# A nanobody against archaemetzincin, swap by swap

Our target is archaemetzincin, a zinc metalloprotease from the archaeal family Desulfurococcaceae. The site combines helices bearing aromatic and aliphatic side chains with loops that mix aromatic, polar and charged ones.

Here is the target: MTRIILVPLTSYGVLEYLDALSEAIREAFEKSGVRVELTTWSEVVKPPIKCFSWERRQYLANCVADYLHSTIRLAGVDDDTVILGIGYLDGFEEDFNFIFGLALKNTRTAVVFTKRLKPEFYGQPPDFNLYFERLVKECVHELGHLAGLDHCITPGCVMNYSNDILGVDSKSRFFCEKCSLAIKHYMSSTK

And here is our starting nanobody: QVQLVETGGGLVQPGGSLRLSCTASGFPLVYSIMNWVRQAPGKGLEWLSGISGPTGITYYADSVKGRFTISRDNAKNTLYLQMNSLQPDDTAVYFCAKNQGNKNARENLGALDIWGQGTQVTVSS

Computed backbone of the complex, before any changes:
């Protein structure tokens, strides 16, 4: 059974919803026939200032993910446990103006940047249900990558490549049938 | 029908100013990364500026930084380029263009999937 630790990267915009987010992630995997054990880290793991680009006013995702990985593993969390960082931050990576998340399979670590998932970012009124749905989709997507999945072209699959918020809103939080079979295979093979 | 239409080009004297507009149809600008690109006579395409997010996250080529300002009006679904201190080498056809997703167009114009028809700017005394 795969173990996943959710780690808040910021106190703002994350802490009060982690339990609900954990349950929604578990349900998405269970719909695909996969059991996962989710726990939440008790402390905020604030990204170091060296990861922040002052010119872009954004965090370099690879830097944040590497810091998160090192911090959690040094605290005694074993290498088999998947780490998912979630923070109210704006992220980027080389060749991208922004990203919603990044998954590093070699460290079993992923990060999700929530700033561009908020309706307010786009000048819309606060809408918790829309924000939460976007959070679940991005978390399940990045965890799908850590489970061995590539991007999928099946309409509505959570593994659809979504490079803007309209793409996120056009897919579901669930894996399609093919992706569900693939993650059952991959996760039964991991130690 | 997805479409971008530029307006506001014309003839201006050196040192002058112009504001270009780009009106989008068929998609809301607020969810997209939008860019300005120009092509001077006999030259290749030059990326000038991009805007990511509703306001405040903007990018500029060194050749125009400090002189050009990108902005948008989400209610009018319109992108702007304010051009100040214009010089003869700013003479070009100016295009607005939409990113395909989140890839950085500054280093790869192939990231731009929808283009306007362009508007001519001529800086001449």
């Amino acid at each position: 059974m795969t173990r996943i630790i959710l780690v808040p990267l910021t106190s703002y915009g994350v802490l009060e919803y982690l339990d609900a987010l954990s349950e929604a992630i578990r349900e998405a995997f269970e719909k695909s026939g996969v059991r996962v054990e989710l726990t939440t880290w008790s402390e905020v793991v604030k990204p170091p200032i060296k990861c922040f680009s002052w010119e872009r006013r954004q965090y370099l995702a690879n830097c944040v993910a590497d810091y998160l990985h090192s911090t959690i593993r040094l605290a005694g969390v074993d290498d088999d446990t998947v780490i998912l960082g979630i923070g109210y931050l704006d992220g980027f990576e080389e060749d991208f103006n922004f990203i919603f998340g990044l998954a590093l399979k070699n460290t079993r670590t992923a990060v999700v940047f929530t700033k561009r998932l908020k309706p307010e970012f786009y000048g819309q009124p606060p809408d918790f249900n829309l924000y939460f749905e976007r959070l679940v989709k991005e978390c399940v997507h990045e965890l799908g990558h850590l489970a061995g999945l590539d991007h999928c072209i099946t309409p509505g699959c959570v593994m659809n490549y979504s490079n803007d918020i309209l793409g996120v809103d056009s897919k579901s939080r669930f894996f399609c049938e093919k992706c569900s079979l693939a993650i059952k295979h991959y996760m039964s093979s991991t130690k | 029908q997805v479409q971008l239409v530029e307006t506001g080009g014309g003839l201006v004297q050196p040192g002058g100013s112009l504001r270009l507009s780009c009106t989008a149809s068929g998609f809301p600008l607020v969810y997209s990364i939008m860019n300005w690109v120009r092509q001077a006579p006999g030259k290749g395409l030059e990326w000038l500026s991009g805007i990511s997010g509703p306001t405040g996250i903007t990018y500029y080529a060194d050749s125009v930084k400090g002189r050009f300002t990108i902005s948008r009006d989400n209610a009018k679904n319109t992108l702007y380029l304010q051009m100040n201190s214009l010089q003869p080498d700013d003479t070009a056809v100016y295009f607005c263009a939409k990113n395909q997703g989140n890839k950085n167009a500054r280093e790869n114009l192939g990231a731009l999937d929808i283009w306007g028809q362009g508007t001519q700017v001529t800086v001449s005394s």

Every structure and binding effect we discuss is a computational prediction, not a measurement. Numbering runs sequentially along each chain, with no antibody scheme.

All three binding loops, CDR1 to CDR3, meet the target. Each candidate is built from and compared with the best design so far, which we call the reference.

## G101R

With G101R, predicted binding drops sharply. The binder's Gly101, in CDR3, only grazes target Asn163, and the arginine version has no reliable placement. Perhaps the loop needs glycine's small size or backbone freedom. We keep glycine.

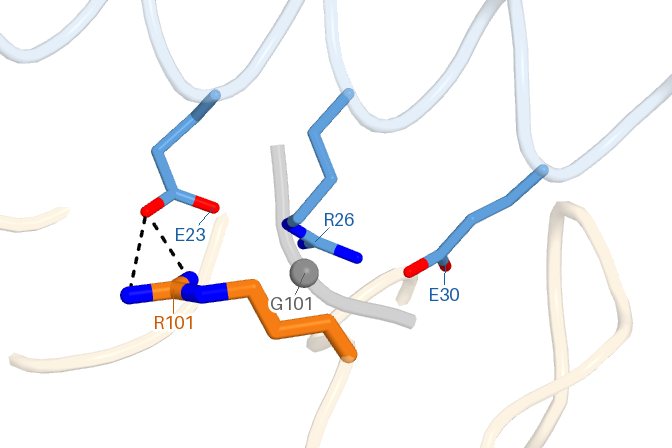
G101R, with the old binder overlaid on the new pose, the old residue gray, the new orange, and target Glu23, Arg26 and Glu30 blue. Throughout, dashed lines are the polar contacts of just the one model drawn; some don't hold up in repeat predictions, and the text doesn't count them.

## G101Q and N104Y

After G101Q and N104Y, the modelled affinity is much lower. In the reference, binder Asn104 makes a backbone hydrogen bond with target Asp95 and lies against Asp95, Phe96 and Asn97. Both swaps add bulk to CDR3, but the resulting pose is uncertain and we cannot divide the blame. Neither stays.

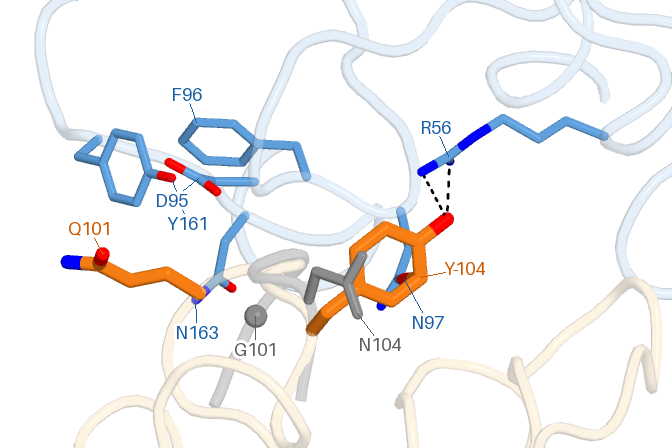
N104Y and G101Q, with target Arg56, Asp95, Phe96, Asn97, Tyr161 and Asn163.

## V30I

For V30I, computed binding is far lower. The binder's Val30, in CDR1, rests against target Tyr122. Isoleucine adds just one carbon, yet the complex becomes uncertain. The contacts don't explain so large an effect, and valine stays.

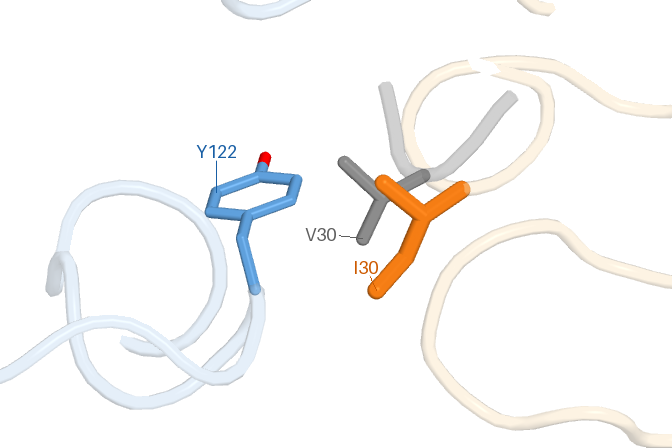
V30I beside target Tyr122.

## N102W

As far as predicted binding goes, N102W is highly detrimental. Consider what binder Asn102 does in CDR3. It nestles against target Phe96, Phe98 and Asn163, pairs backbones with Asn97 and Asn163, and hydrogen-bonds to Tyr161 and the Phe98 backbone. Tryptophan gives no dependable pose, plausibly because its large ring cannot fit this network. The reference stands.

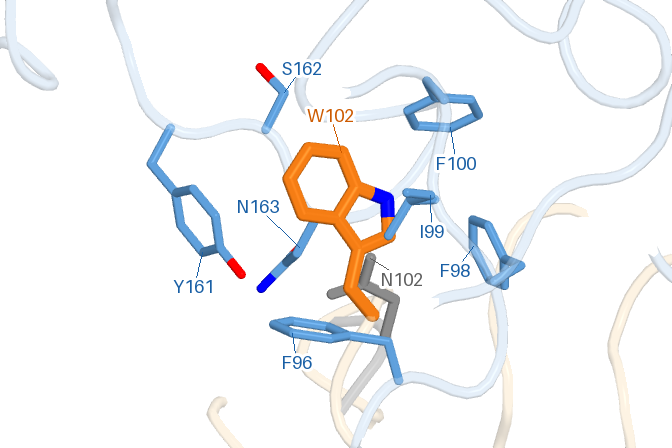
N102W among target Phe96, Phe98, Tyr161 and Asn163.

## V30A and N102G

Swap in V30A and N102G, and we expect a much weaker binder. Alanine shortens the side chain touching target Tyr122, while glycine removes the amide beside target Phe98 and Tyr161. Either loss could matter, and we have no trustworthy structure to consult. We drop both.

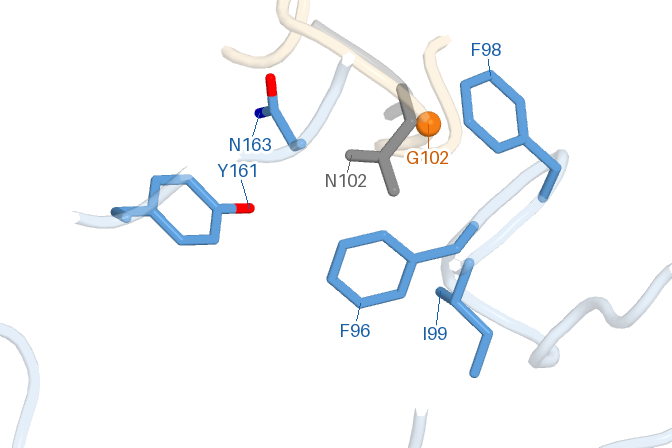
N102G with target Phe96, Phe98, Ile99, Tyr161 and Asn163.

## S52H

The computed verdict on S52H is detrimental. The binder's Ser52, in CDR2, hydrogen-bonds to target Arg116. With histidine the pose is unresolved; its ring may be too bulky to replace that small hydroxyl. Serine stays.

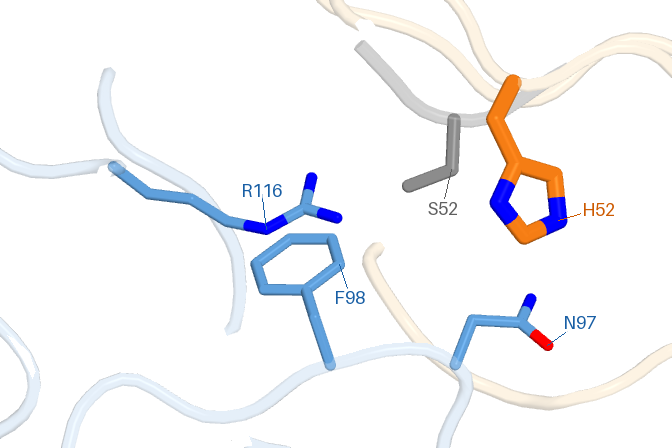
S52H with target Asn97, Phe98 and Arg116.

## N102Y and E107N

N102Y with E107N brings a large decrease in predicted binding. Neutralizing binder Glu107, in CDR3, should ease repulsion from target Asp95, but tyrosine puts a ring where binder Asn102 makes its hydrogen bonds. The tryptophan result makes position 102 the suspect, although the pose is unreliable and neither swap is isolated. We keep neither.

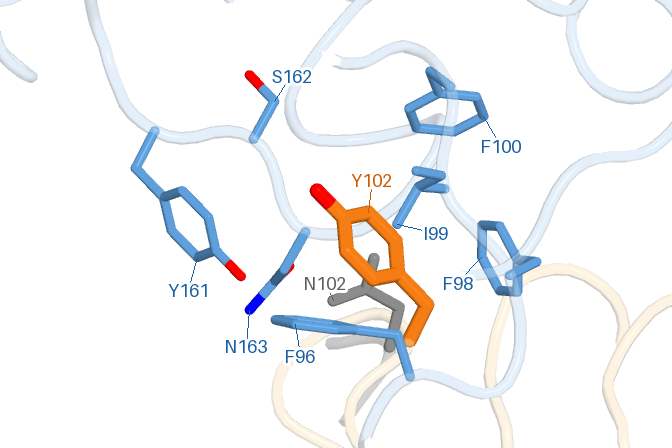
N102Y among target Phe96, Phe98, Tyr161 and Asn163.

## Y31R

After Y31R, the expected affinity is lower. The binder's Tyr31, in CDR1, sits against target Tyr122, Ile165 and Leu166 and hydrogen-bonds to Gln124. The arginine candidate cannot be placed with certainty, and a flexible, charged chain probably suits this greasy patch less well than a ring. Tyrosine remains.

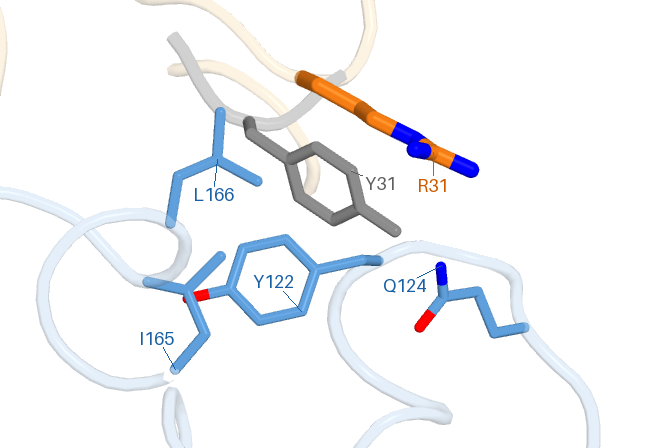
Y31R with target Tyr122, Gln124, Ile165 and Leu166.

## N102M

For N102M, modelled binding is far lower, and no clear pose emerges. Methionine is flexible and generally at home beside phenylalanines, but it lacks asparagine's amide. That suggests the hydrogen bonds to target Tyr161 and the Phe98 backbone matter alongside packing. The reference is unchanged.

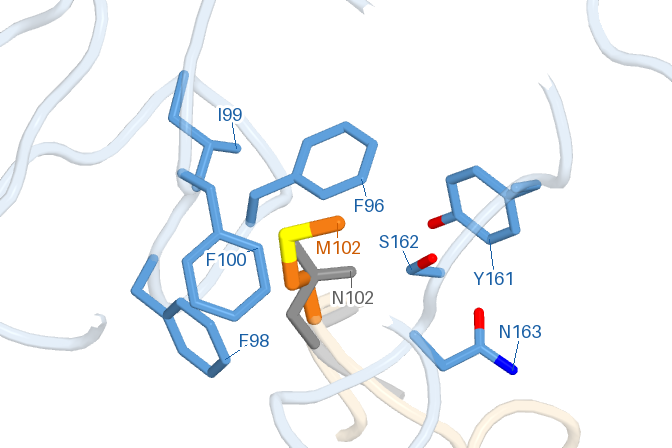
N102M among target Phe96, Phe98, Tyr161 and Asn163.

## N104D

For predicted binding, N104D is beneficial. Like asparagine, binder Asp104 pairs its backbone with target Asp95 and leans on Asp95 and Phe96. It gives up packing against target Asn97 but gains a salt bridge with Arg56. The likely advantage is a complementary charge in nearly the same shape, even though binder Arg106 now also lies near that positive residue. This candidate becomes the reference.

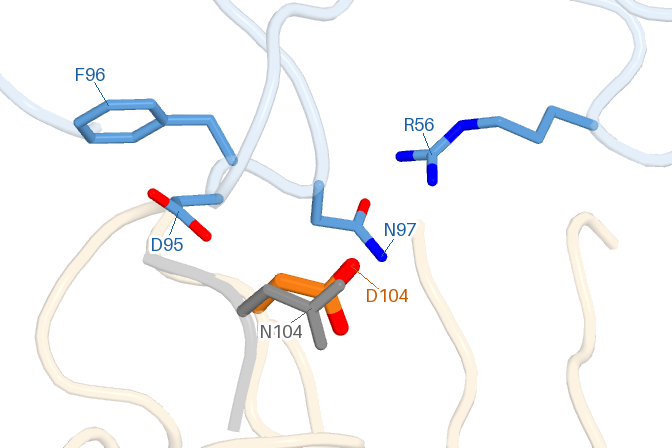
N104D with target Arg56, Asp95, Phe96 and Asn97.

## R106Y

Put in R106Y and the binder is predicted to end up far weaker. Its Arg106, in CDR3, sits close to target Arg56, so you might think removing the charge would help. Instead, the complex loses any well-defined arrangement, which that contact doesn't explain. We keep arginine.

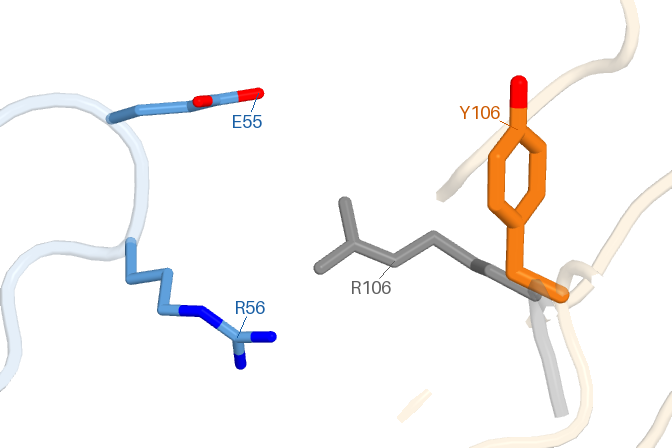
R106Y with target Glu55 and Arg56.

## S52D

On S52D, the computed verdict is beneficial. Where binder Ser52 offers target Arg116 a hydrogen bond, aspartate forms a salt bridge, a plausible source of the gain. Nearby, binder Thr55 settles against target Phe121 and binder Ile57 against target Arg57, while binder Asp104 picks up the contact with target Asn97. We carry S52D forward alongside N104D.

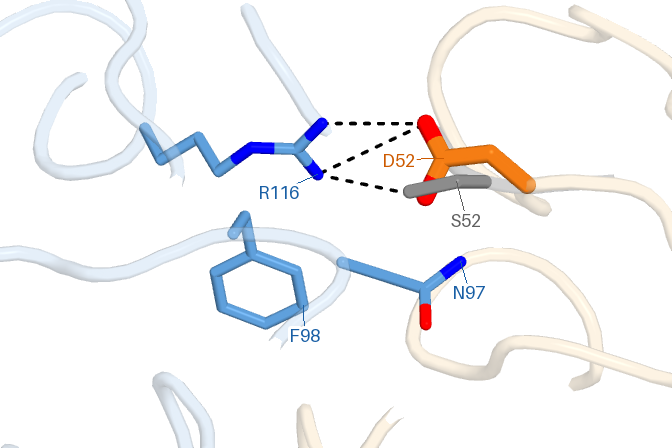
S52D with target Asn97, Phe98 and Arg116.

## T55S

T55S makes essentially no change to predicted binding. Without threonine's methyl group, this CDR2 residue only brushes target Phe121, while the hydrogen bond from binder Asn102 to target Tyr161, seen at the start, reappears. The methyl seems dispensable, but with no clear gain the reference keeps threonine.

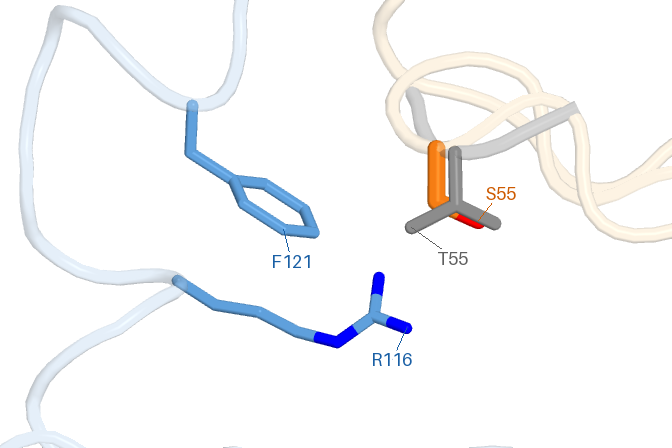
T55S with target Arg116 and Phe121.

## Q100L and D104P

After Q100L and D104P, computed affinity is much lower. Binder position 100 only skims target Asn163 with either side chain. At binder position 104, proline still touches target Asp95 and Phe96, but the Arg56 salt bridge, the Asp95 backbone bond and the Asn97 contact disappear. Proline has neither a charge nor a backbone NH, so it is the likelier cause, though it isn't tested alone. Both swaps are dropped.

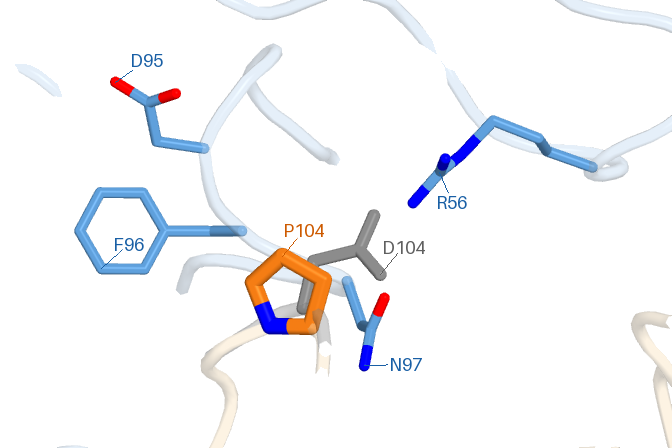
D104P with target Arg56, Asp95, Phe96 and Asn97.

## I33H and T55S

For I33H with T55S, modelled binding is higher. In CDR1, binder His33 keeps isoleucine's packing against target Asn97 and Phe98 and adds a hydrogen bond to Asn97. Binder Ser55 rests on target Phe121, as threonine does. Since T55S alone is neutral, the polar histidine ring probably supplies the gain, though the two could cooperate. Both enter the reference.

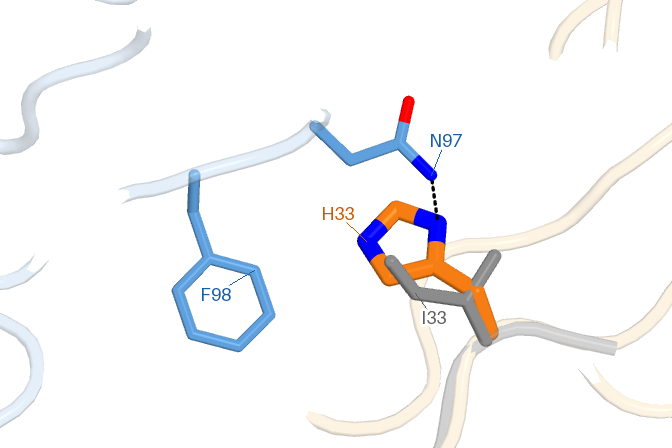
I33H with target Asn97 and Phe98.

## D52S and N102Q

As far as expected binding goes, D52S with N102Q is strongly detrimental. Serine gives up the charge that pairs with target Arg116. Glutamine keeps the amide of binder Asn102 on a longer chain, which may misalign its hydrogen bonds. The pose is uncertain, we cannot separate the effects, and neither swap stays.

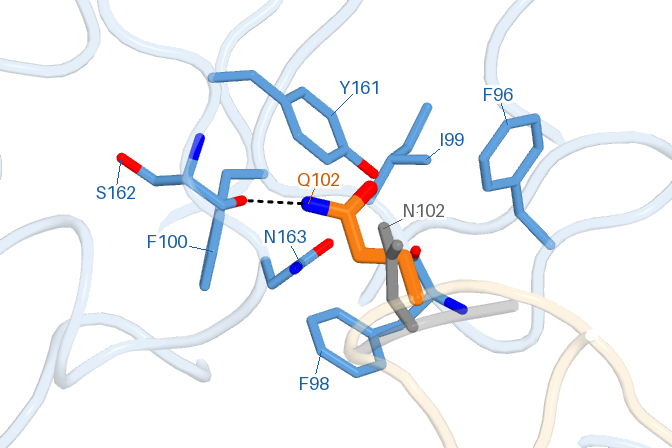
N102Q among target Phe96, Phe98, Tyr161 and Asn163.

## I33H, S52D, T55S and N104D together

The best design in the series carries these four swaps, and its predicted binding ranks far above that of the start.

Here is its sequence: QVQLVETGGGLVQPGGSLRLSCTASGFPLVYSHMNWVRQAPGKGLEWLSGIDGPSGITYYADSVKGRFTISRDNAKNTLYLQMNSLQPDDTAVYFCAKNQGNKDARENLGALDIWGQGTQVTVSS

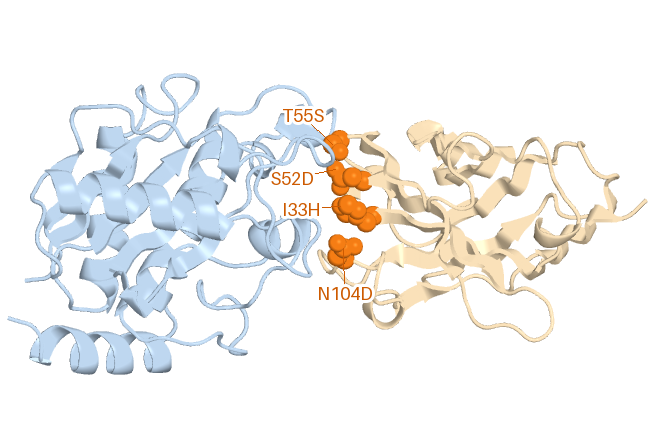
The whole final complex, with the target pale blue, the binder pale orange and the side chains that differ from the start as orange spheres.

This interface is modelled with confidence. Binder Tyr59 lies against target Glu55 and Arg56, and binder Arg106 forms a salt bridge with Glu55, which may help explain the cost of R106Y.

So what does this target want? The predictions favor aspartates at binder positions 52 and 104, facing target Arg116 and Arg56. They favor tyrosine at binder position 31 on the hydrophobic helical patch, and probably histidine at 33, where it both packs and hydrogen-bonds. Position 55 accepts serine or threonine. In CDR3, they favor asparagine at 102, whose compact amide sits in a stretch that bonds to the target's backbone; every candidate that replaces it fares far worse.

On the binder, the predictions argue against arginine at 31 or 101, isoleucine at 30, histidine at 52 and tyrosine at 106, and more tentatively against proline or tyrosine at 104. Overall, they favor adding a matching charge or hydrogen bond while preserving the existing fit.